The target is the Ig-like V-type domain of human cell adhesion molecule 3. The binding site is a patch of strands and neighboring loops, with exposed aromatic and aliphatic side chains flanked by polar and charged ones.

Target sequence: NLSQDDSQPWTSDETVVAGGTVVLKCQVKDHEDSSLQWSNPAQQTLYFGEKRALRDNRIQLVTSTPHELSISISNVALADEGEYTCSIFTMPVRTAKSLVTV

The starting design, a 92-residue minibinder: EEEEITEEEAREIYEELKEILKELEEGSAEAEEIRERLKELKEKVKDKEFKGIKGLPFKKILEPEGSLEKLKERVENAIKVFKAIVEWLEAQ

The two are predicted to dock like this:
């Protein structure tokens, strides 16, 4: 079966210069009344819907709707590079990954 | 009226789920034992809610029925959910 999964979120890889700001944008067509989440390469939750988890003042909410969760990371350093994960908490959980290169 | 799940409650469930998964991966788990442990977790949260995940009832996440393969899939999914809940609650 090659049918599209409308509940599968999508995002893209990002390249950012050190000291700059990266925006991580995650979107889904059919959210199934579930929330989106971003986590960092260490698998720590950054945002769960509009709700901030990790306390890092460089990380801010850009957009939170049922269909999009976008966050920004300012003053990016080499330590921030890696694989960020966007998850939608459907049954089962679906994920998309953004490779951030600094 | 339903109460918000506490960090302690969510952490207890998260840790038990990780232990259950460890046993499933080692091949030492019996399906009936796993069902009983999930039933116990489901009872702990039957009157709880987490406002960050609308429409995602804890009882479906912790459903104790099904084959061992389905139980493993459910445990893996539940771990992802409860990890996010714990981390959000820790940040508050």
């Amino acid at each position: 079966n090659l049918s599209q999964d409308d509940s599968q979120p999508w995002t893209s890889d990002e390249t950012v210069v050190a000291g700059g700001t990266v925006v991580l944008k995650c979107q889904v067509k059919d959210h199934e009344d579930s929330s989106l989440q971003w986590s960092n390469p260490a698998q720590q939750t950054l945002y769960f819907g509009e709700k901030r988890a990790l306390r890092d003042n460089r990380i801010q909410l850009v957009t939170s709707t049922p269909h999009e969760l976008s966050i920004s990371i300012s003053n990016v350093a080499l330590a921030d590079e890696g694989e960020y994960t966007c998850s939608i908490f459907t049954m089962p959980v679906r994920t998309a990954k953004s490779l951030v290169t600094v | 009226e339903e109460e918000e799940i506490t960090e302690e409650e969510a952490r207890e469930i998260y840790e038990e789920l990780k232990e259950i998964l460890k046993e499933l991966e080692e091949g030492s788990a019996e399906a009936e034992e796993i069902r009983e442990r999930l039933k116990e977790l489901k009872e702990k949260v039957k009157d709880k809610e987490f406002k960050g995940i609308k429409g995602l009832p804890f009882k479906k996440i912790l459903e104790p029925e099904g084959s061992l393969e389905k139980l493993k899939e459910r445990v893996e999914n539940a771990i992802k959910v409860f990890k996010a809940i714990v981390e959000w609650l820790e940040a508050q």

The binder lays helix 4 across target F48, F89 and the M91-P92-V93 loop, while a binder loop carrying F50 and I53 also meets target F48. All structures and binding effects described here are computed, not measured. Substitutions always refer to the binder, and each trial is compared with the parent sequence, meaning the best design up to that point.

## Trial 1: A91E

Binder A91, near the end of helix 4, rests against target A53 and hydrogen bonds through its backbone to target R55. With A91E, the design scores below the parent sequence. No reliable pose emerges, but glutamate may be too long or too polar for the spot, despite the nearby arginine.

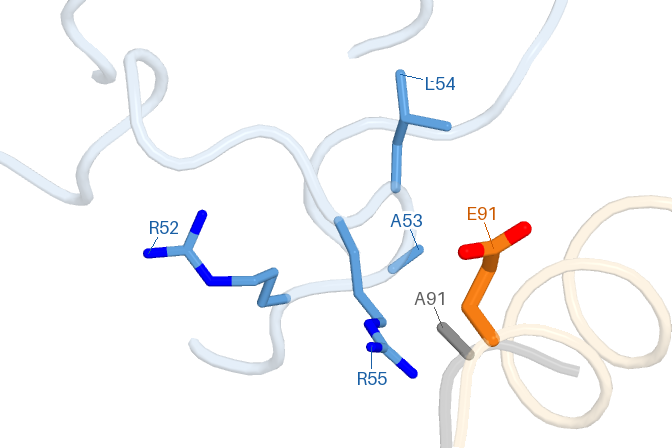
A91E beside target R52, A53, L54 and R55, with the old side chain gray, the new one orange and target residues blue. Throughout, dashed lines are the polar contacts of just the one model drawn; the discussion ignores those that don't recur across predictions.

## Trial 2: K60Q+I61F+A91E

Here A91E is joined by substitutions at binder K60 and I61, helix 3 residues that only graze target M91. The combination ranks lower, and its placement is uncertain. Since A91E is unfavorable alone, this says little about the other two.

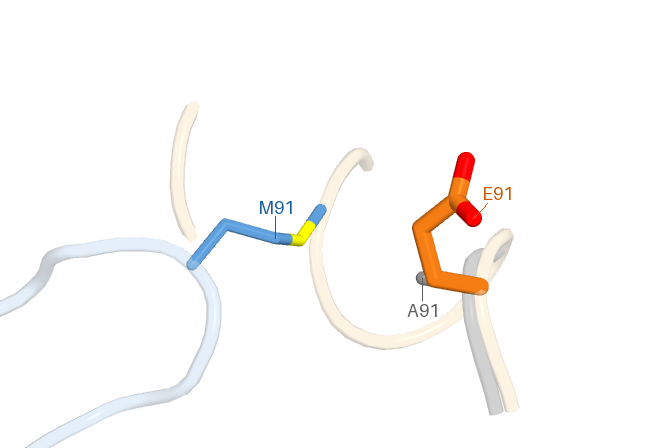
A91E, with the old binder overlaid on the new pose and target M91 drawn.

## Trial 3: I53R+W88Y

Binder I53 lies against target F48 and F89, and W88 on helix 4 leans on target K51. Replacing both leaves the ranking about level, so the parent sequence stays. The variant has no dependable pose, leaving no contacts to explain the tie.

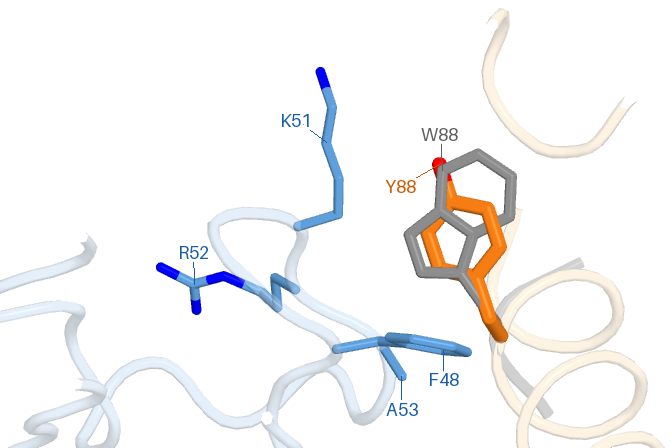
W88Y with target F48, K51, R52 and A53.

## Trial 4: E1G+N77S+K80M

Binder E1 has no lasting contact with the target. On helix 4, N77 sits against target M91, P92 and V93 and hydrogen bonds to the V93 backbone, while binder K80 also touches V93. This variant is a far better predicted binder and becomes the parent sequence.

S77 keeps the packing and hydrogen bond, M80 still meets target V93, and G1 remains unengaged. Serine may fit more easily against the loop, and methionine offers valine a greasy neighbor without lysine's charge. None of the three is tested alone, so the credit cannot be divided.

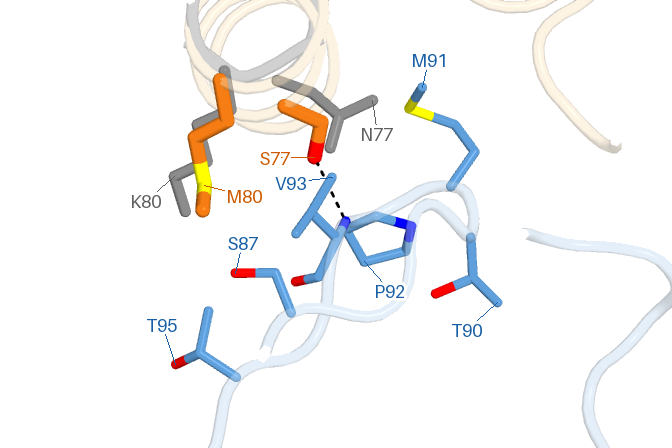
N77S+K80M with target S87, T90, M91, P92, V93 and T95.

## Trial 5: I61L+S77W+E87Y

Binder I61 now contacts target M91, and S77 lies against the same loop. Binder E87 rests on target T45, hydrogen bonding to both its side chain and backbone. The triple substitution scores far below the parent sequence and cannot be placed reliably. Tryptophan probably overfills a position that accommodates serine or asparagine, and tyrosine is unlikely to reproduce the carboxylate's hydrogen bonds. Either could account for the drop.

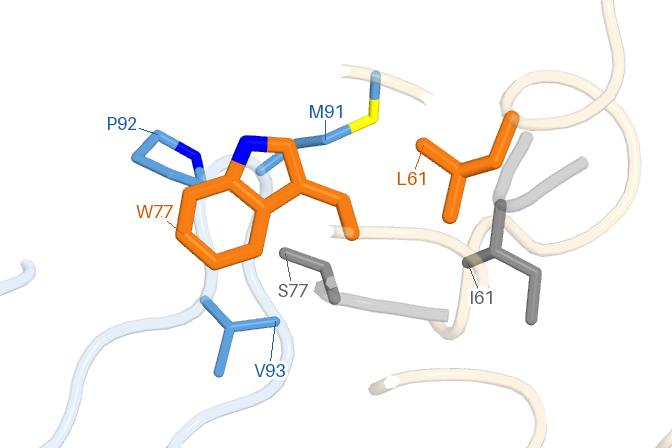
I61L+S77W with target M91, P92 and V93.

## Trial 6: V81W+A84N

In the middle of helix 4, binder V81 touches target F89, and A84 touches both target F48 and F89. Changing the pair is computed to be strongly unfavorable, with no convincing pose. Compact nonpolar residues plausibly let the helix approach these rings, whereas tryptophan adds bulk and asparagine brings an amide that is costly to bury.

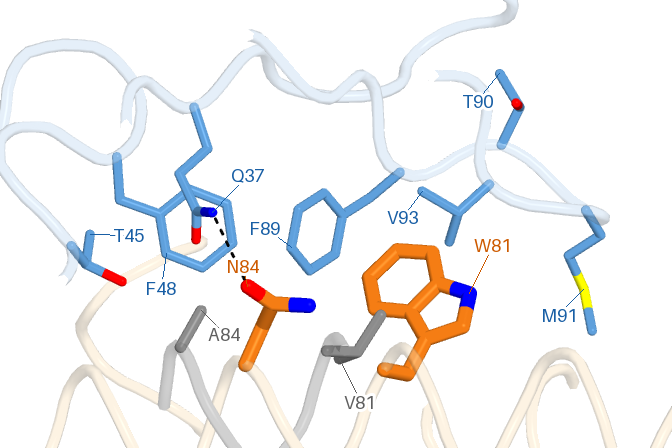
V81W+A84N with target residues including Q37, F48 and F89.

## Trial 7: K54N+K60V

Binder K54, in the loop, brushes target D33 and S35, while K60 has no persistent partner in this parent sequence. The pair is predicted to stabilize the complex and is carried forward.

The N54 backbone now hydrogen bonds to target S35, and V60 stays out of the interface. Asparagine may favor a loop shape that presents its backbone to the target, although an indirect contribution from valine cannot be excluded.

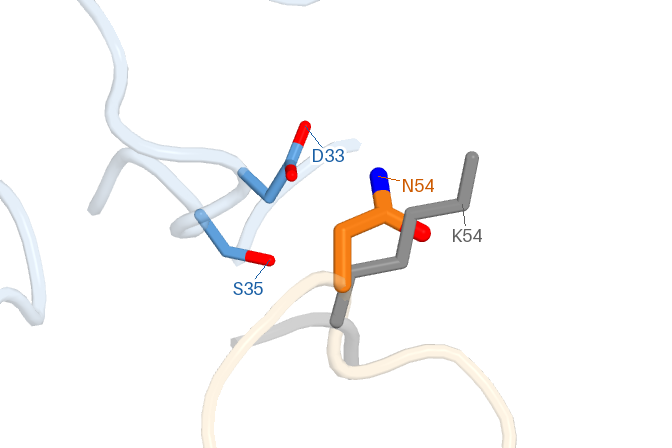
K54N with target D33 and S35.

## Trial 8: G52D+I53N+E87R

Binder G52 lightly contacts target S35 and K51, I53 covers target F48, and E87 holds target T45. The variant ranks far lower, and its binding mode is unresolved. Each change is a plausible cause: aspartate restricts a flexible backbone, asparagine removes a hydrophobic contact, and arginine puts hydrogen bond donors where acceptors were.

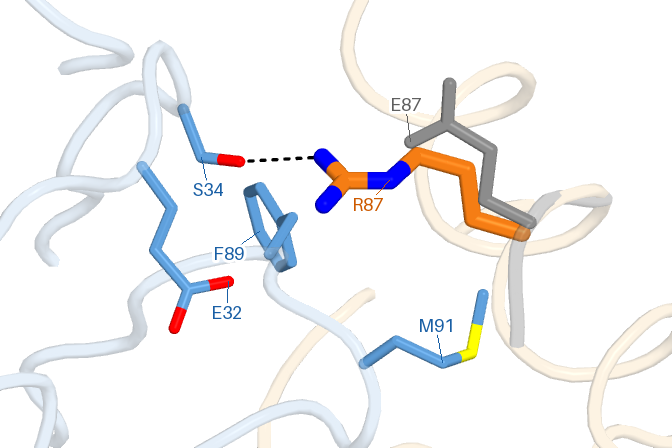
E87R, with the old binder overlaid on the new pose and target E32, S34, F89 and M91 drawn.

## Trial 9: E73F

Binder E73, on helix 4, lies against target P92. E73F alone makes a much poorer predicted binder. Aromatic rings often stack well on proline, but no trustworthy pose supports that here. The position may be too exposed or too cramped for a rigid hydrophobic ring.

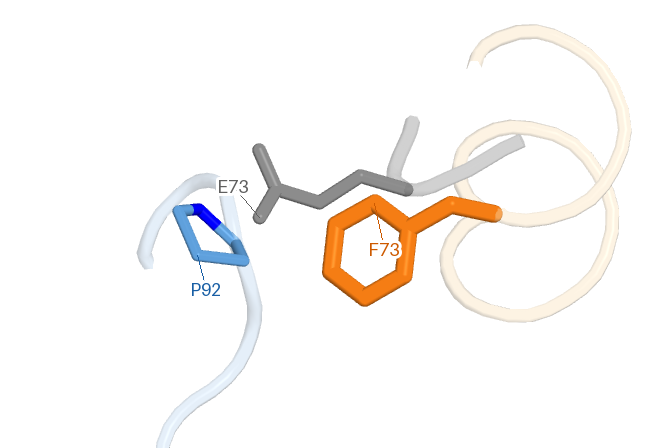
E73F with target P92.

## Trial 10: L56W

Binder L56 reaches from the loop to target T90 and M91. With tryptophan there, the design scores about the same, and the substitution is not kept.

W56 only skims target D33, and binder S77 loses target P92. In exchange, binder I53 gains target S35, while N54 meets target D33 and forms a backbone-to-backbone hydrogen bond with target S34. The gains and losses appear to cancel.

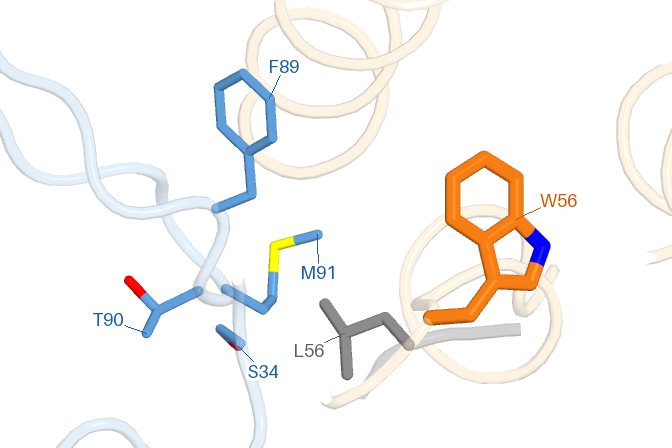
L56W with target S34, F89, T90 and M91.

## Trial 11: R74V+M80Y+I85F

Along binder helix 4, R74 contacts target M91, M80 contacts target V93, and I85 just reaches target F48. Together the substitutions are predicted to destabilize the complex greatly. No well-defined pose results. Two new rings may crowd the helix face, and valine lacks arginine's reach, but the effects cannot be separated.

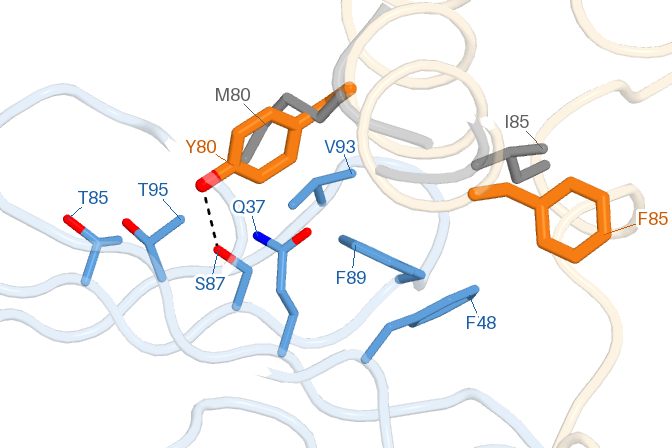
M80Y+I85F with target residues including F48, F89 and V93.

## Trial 12: V81F+A91Y

Binder V81 sits on target F89, and A91 sits on target A53 with its backbone bonded to target R55. Making both aromatic gives a poorer predicted binder.

F81 touches target F48 and F89, and Y91 spreads over target R52 through R55 while keeping the hydrogen bond. The binder loop also gains contacts with target S35 and K51. However, binder E73 and S77 lose target P92, and A84 loses target F89. The larger side chains seem to prop the helix away from its original seat, so new contacts need not mean a better fit.

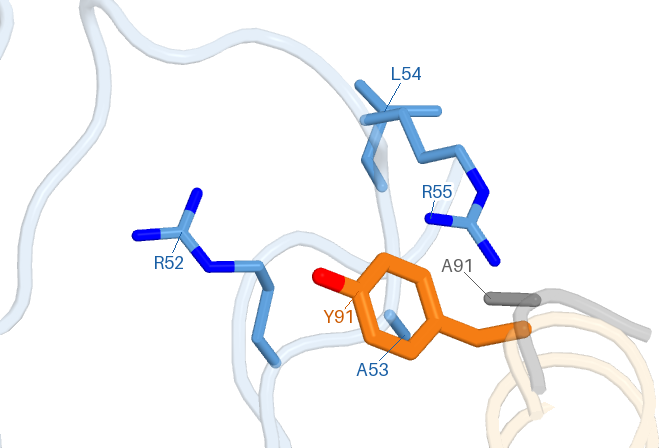
A91Y with target R52, A53, L54 and R55.

## Trial 13: A84S+E87L+A91D

Binder A84 faces target F48 and F89, E87 bonds to target T45, and A91 meets target A53. This set ranks far below the parent sequence and yields no credible pose. The chemistry looks mismatched throughout, with polar groups replacing two packing methyls and leucine replacing a hydrogen-bonding carboxylate.

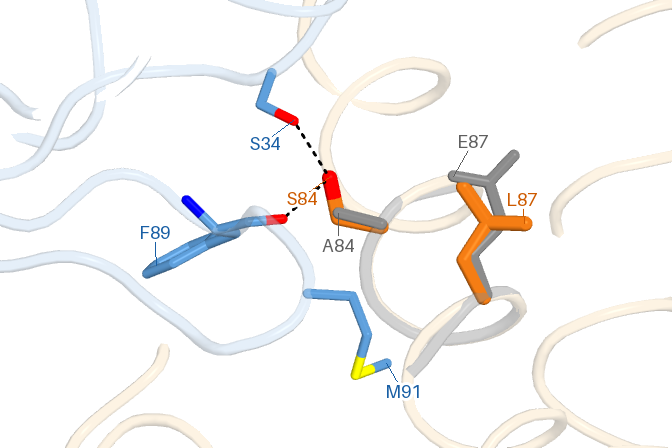
A84S+E87L, with the old binder overlaid on the new pose and target S34, F89 and M91 drawn.

## Trial 14: I61S+Q92E

Binder I61 rests on target M91, and the terminal Q92 makes glancing contact with target R52 and R55. The pair is computed to be roughly neutral, and the parent sequence stands.

The pose shifts: S61 still touches target M91, while E92 has no stable partner. Binder P57 gains target F89 and M91, and V60 also reaches M91. These gains may offset the loss of binder F50 on target F48, binder R74 on target M91, and the backbone hydrogen bond between binder G55 and target D33.

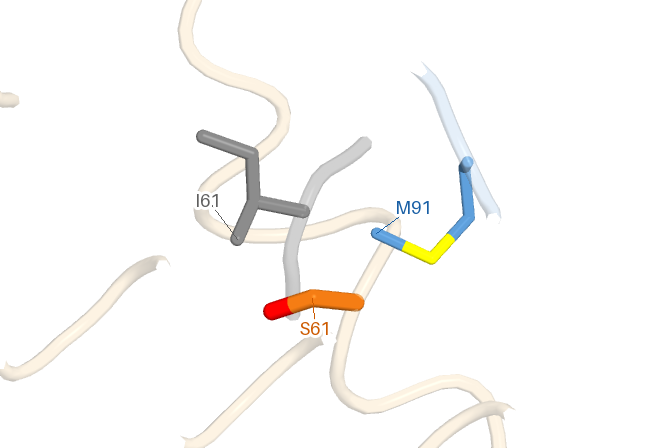
I61S with target M91.

## Trial 15: K83Q+A84N

Binder K83 donates a hydrogen bond to the backbone of target Q43, and A84 nestles against target F48 and F89. The double substitution is a far poorer predicted binder, with no reliable placement. Its overlap with trial 6 casts suspicion on A84N, though the shorter glutamine might also fail to reach target Q43.

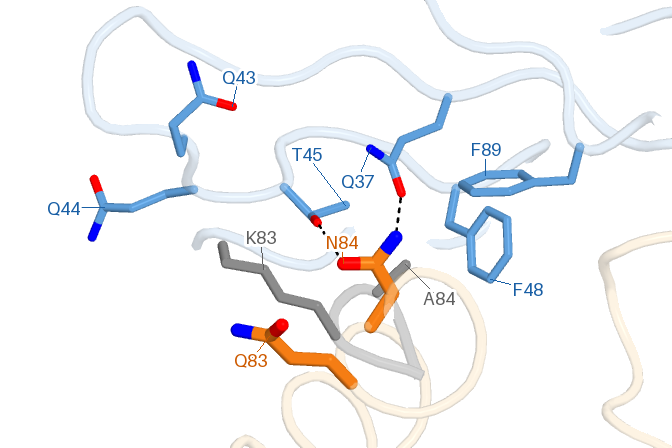
K83Q+A84N with target Q37, Q43, Q44, T45, F48 and F89.

## Trial 16: Q92E

Binder Q92, loosely touching target R52 and R55, now changes by itself. The variant scores far below the parent sequence.

E92 forms a salt bridge with target K51, and binder N54 gains hydrogen bonds to the backbones of target E32 and D33. Meanwhile, binder F50 and I53 both leave target F48, and G55 loses its bond to target D33. The new polar contacts probably cannot repay the lost hydrophobic packing. Since I61S+Q92E is neutral, the cost depends on context, and the shifted pose in that pair may relieve it.

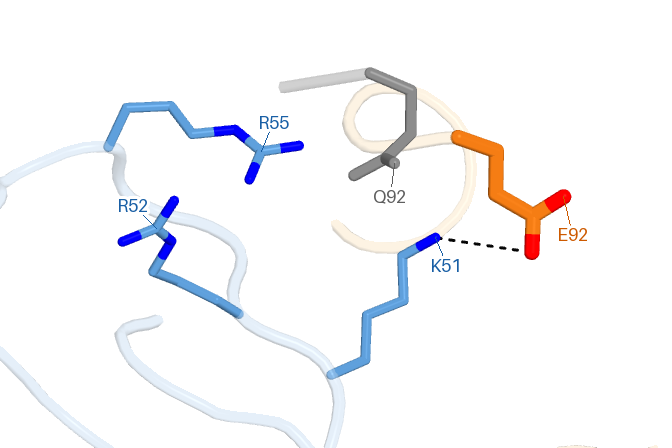
Q92E with target K51, R52 and R55.

## Trial 17: E73Q

Binder E73, lying against target P92, is exchanged for its uncharged counterpart. E73Q ranks higher and is kept. Q73 has no consistent target contact, so direct interactions do not explain the gain. Taken with E73F, the result suggests that removing the charge helps provided the side chain stays polar and flexible.

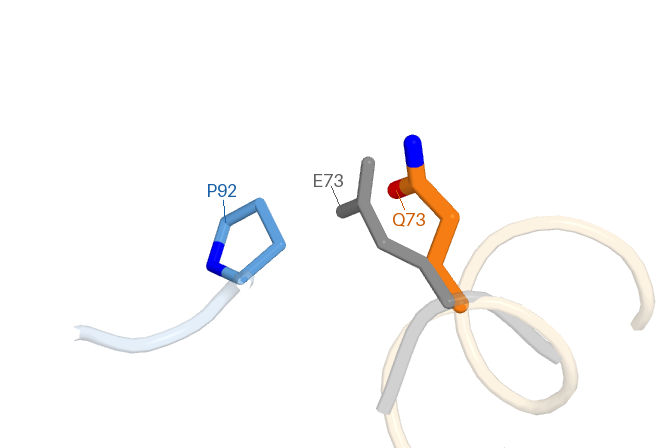
E73Q with target P92.

## What the predictions favor

The best design carries E1G+K54N+K60V+E73Q+N77S+K80M. It ranks far above the start, and its interface is confidently modelled.

Final sequence: GEEEITEEEAREIYEELKEILKELEEGSAEAEEIRERLKELKEKVKDKEFKGINGLPFKVILEPEGSLEKLKQRVESAIMVFKAIVEWLEAQ

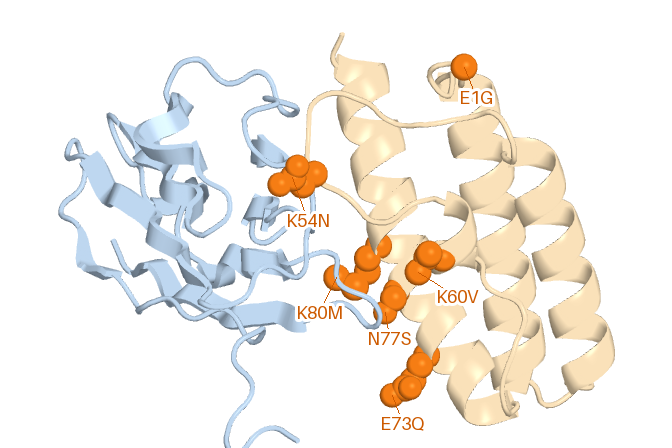
The final complex, with the target pale blue, the binder pale orange and side chains that differ from the start as orange spheres.

The predictions favor a closely seated helix 4, with compact nonpolar V81 and A84 over the target's F48/F89 patch and a small A91 against target A53. The target's M91-P92-V93 loop is best matched by a small hydrogen-bonding residue at binder 77 together with a flexible hydrophobe at 80, and neutral, polar glutamine is preferred at 73. Binder K83 and E87 supply a donor for target Q43 and an acceptor for target T45, while W88 covers target K51 and A53.

The binder loop complements the helix, with hydrophobic F50 and I53 on target F48, and backbone hydrogen bonds from N54 and G55 to target S35 and D33.

The predictions disfavor added aromatic bulk along helix 4, polar residues at 84 and replacement of E87, though most of that evidence comes from combined substitutions. Glutamate introduced alone at binder 91 or 92 is also computed to be unfavorable, even where it makes a salt bridge. On this target, they favor preserving the close hydrophobic fit over adding contacts that disturb it.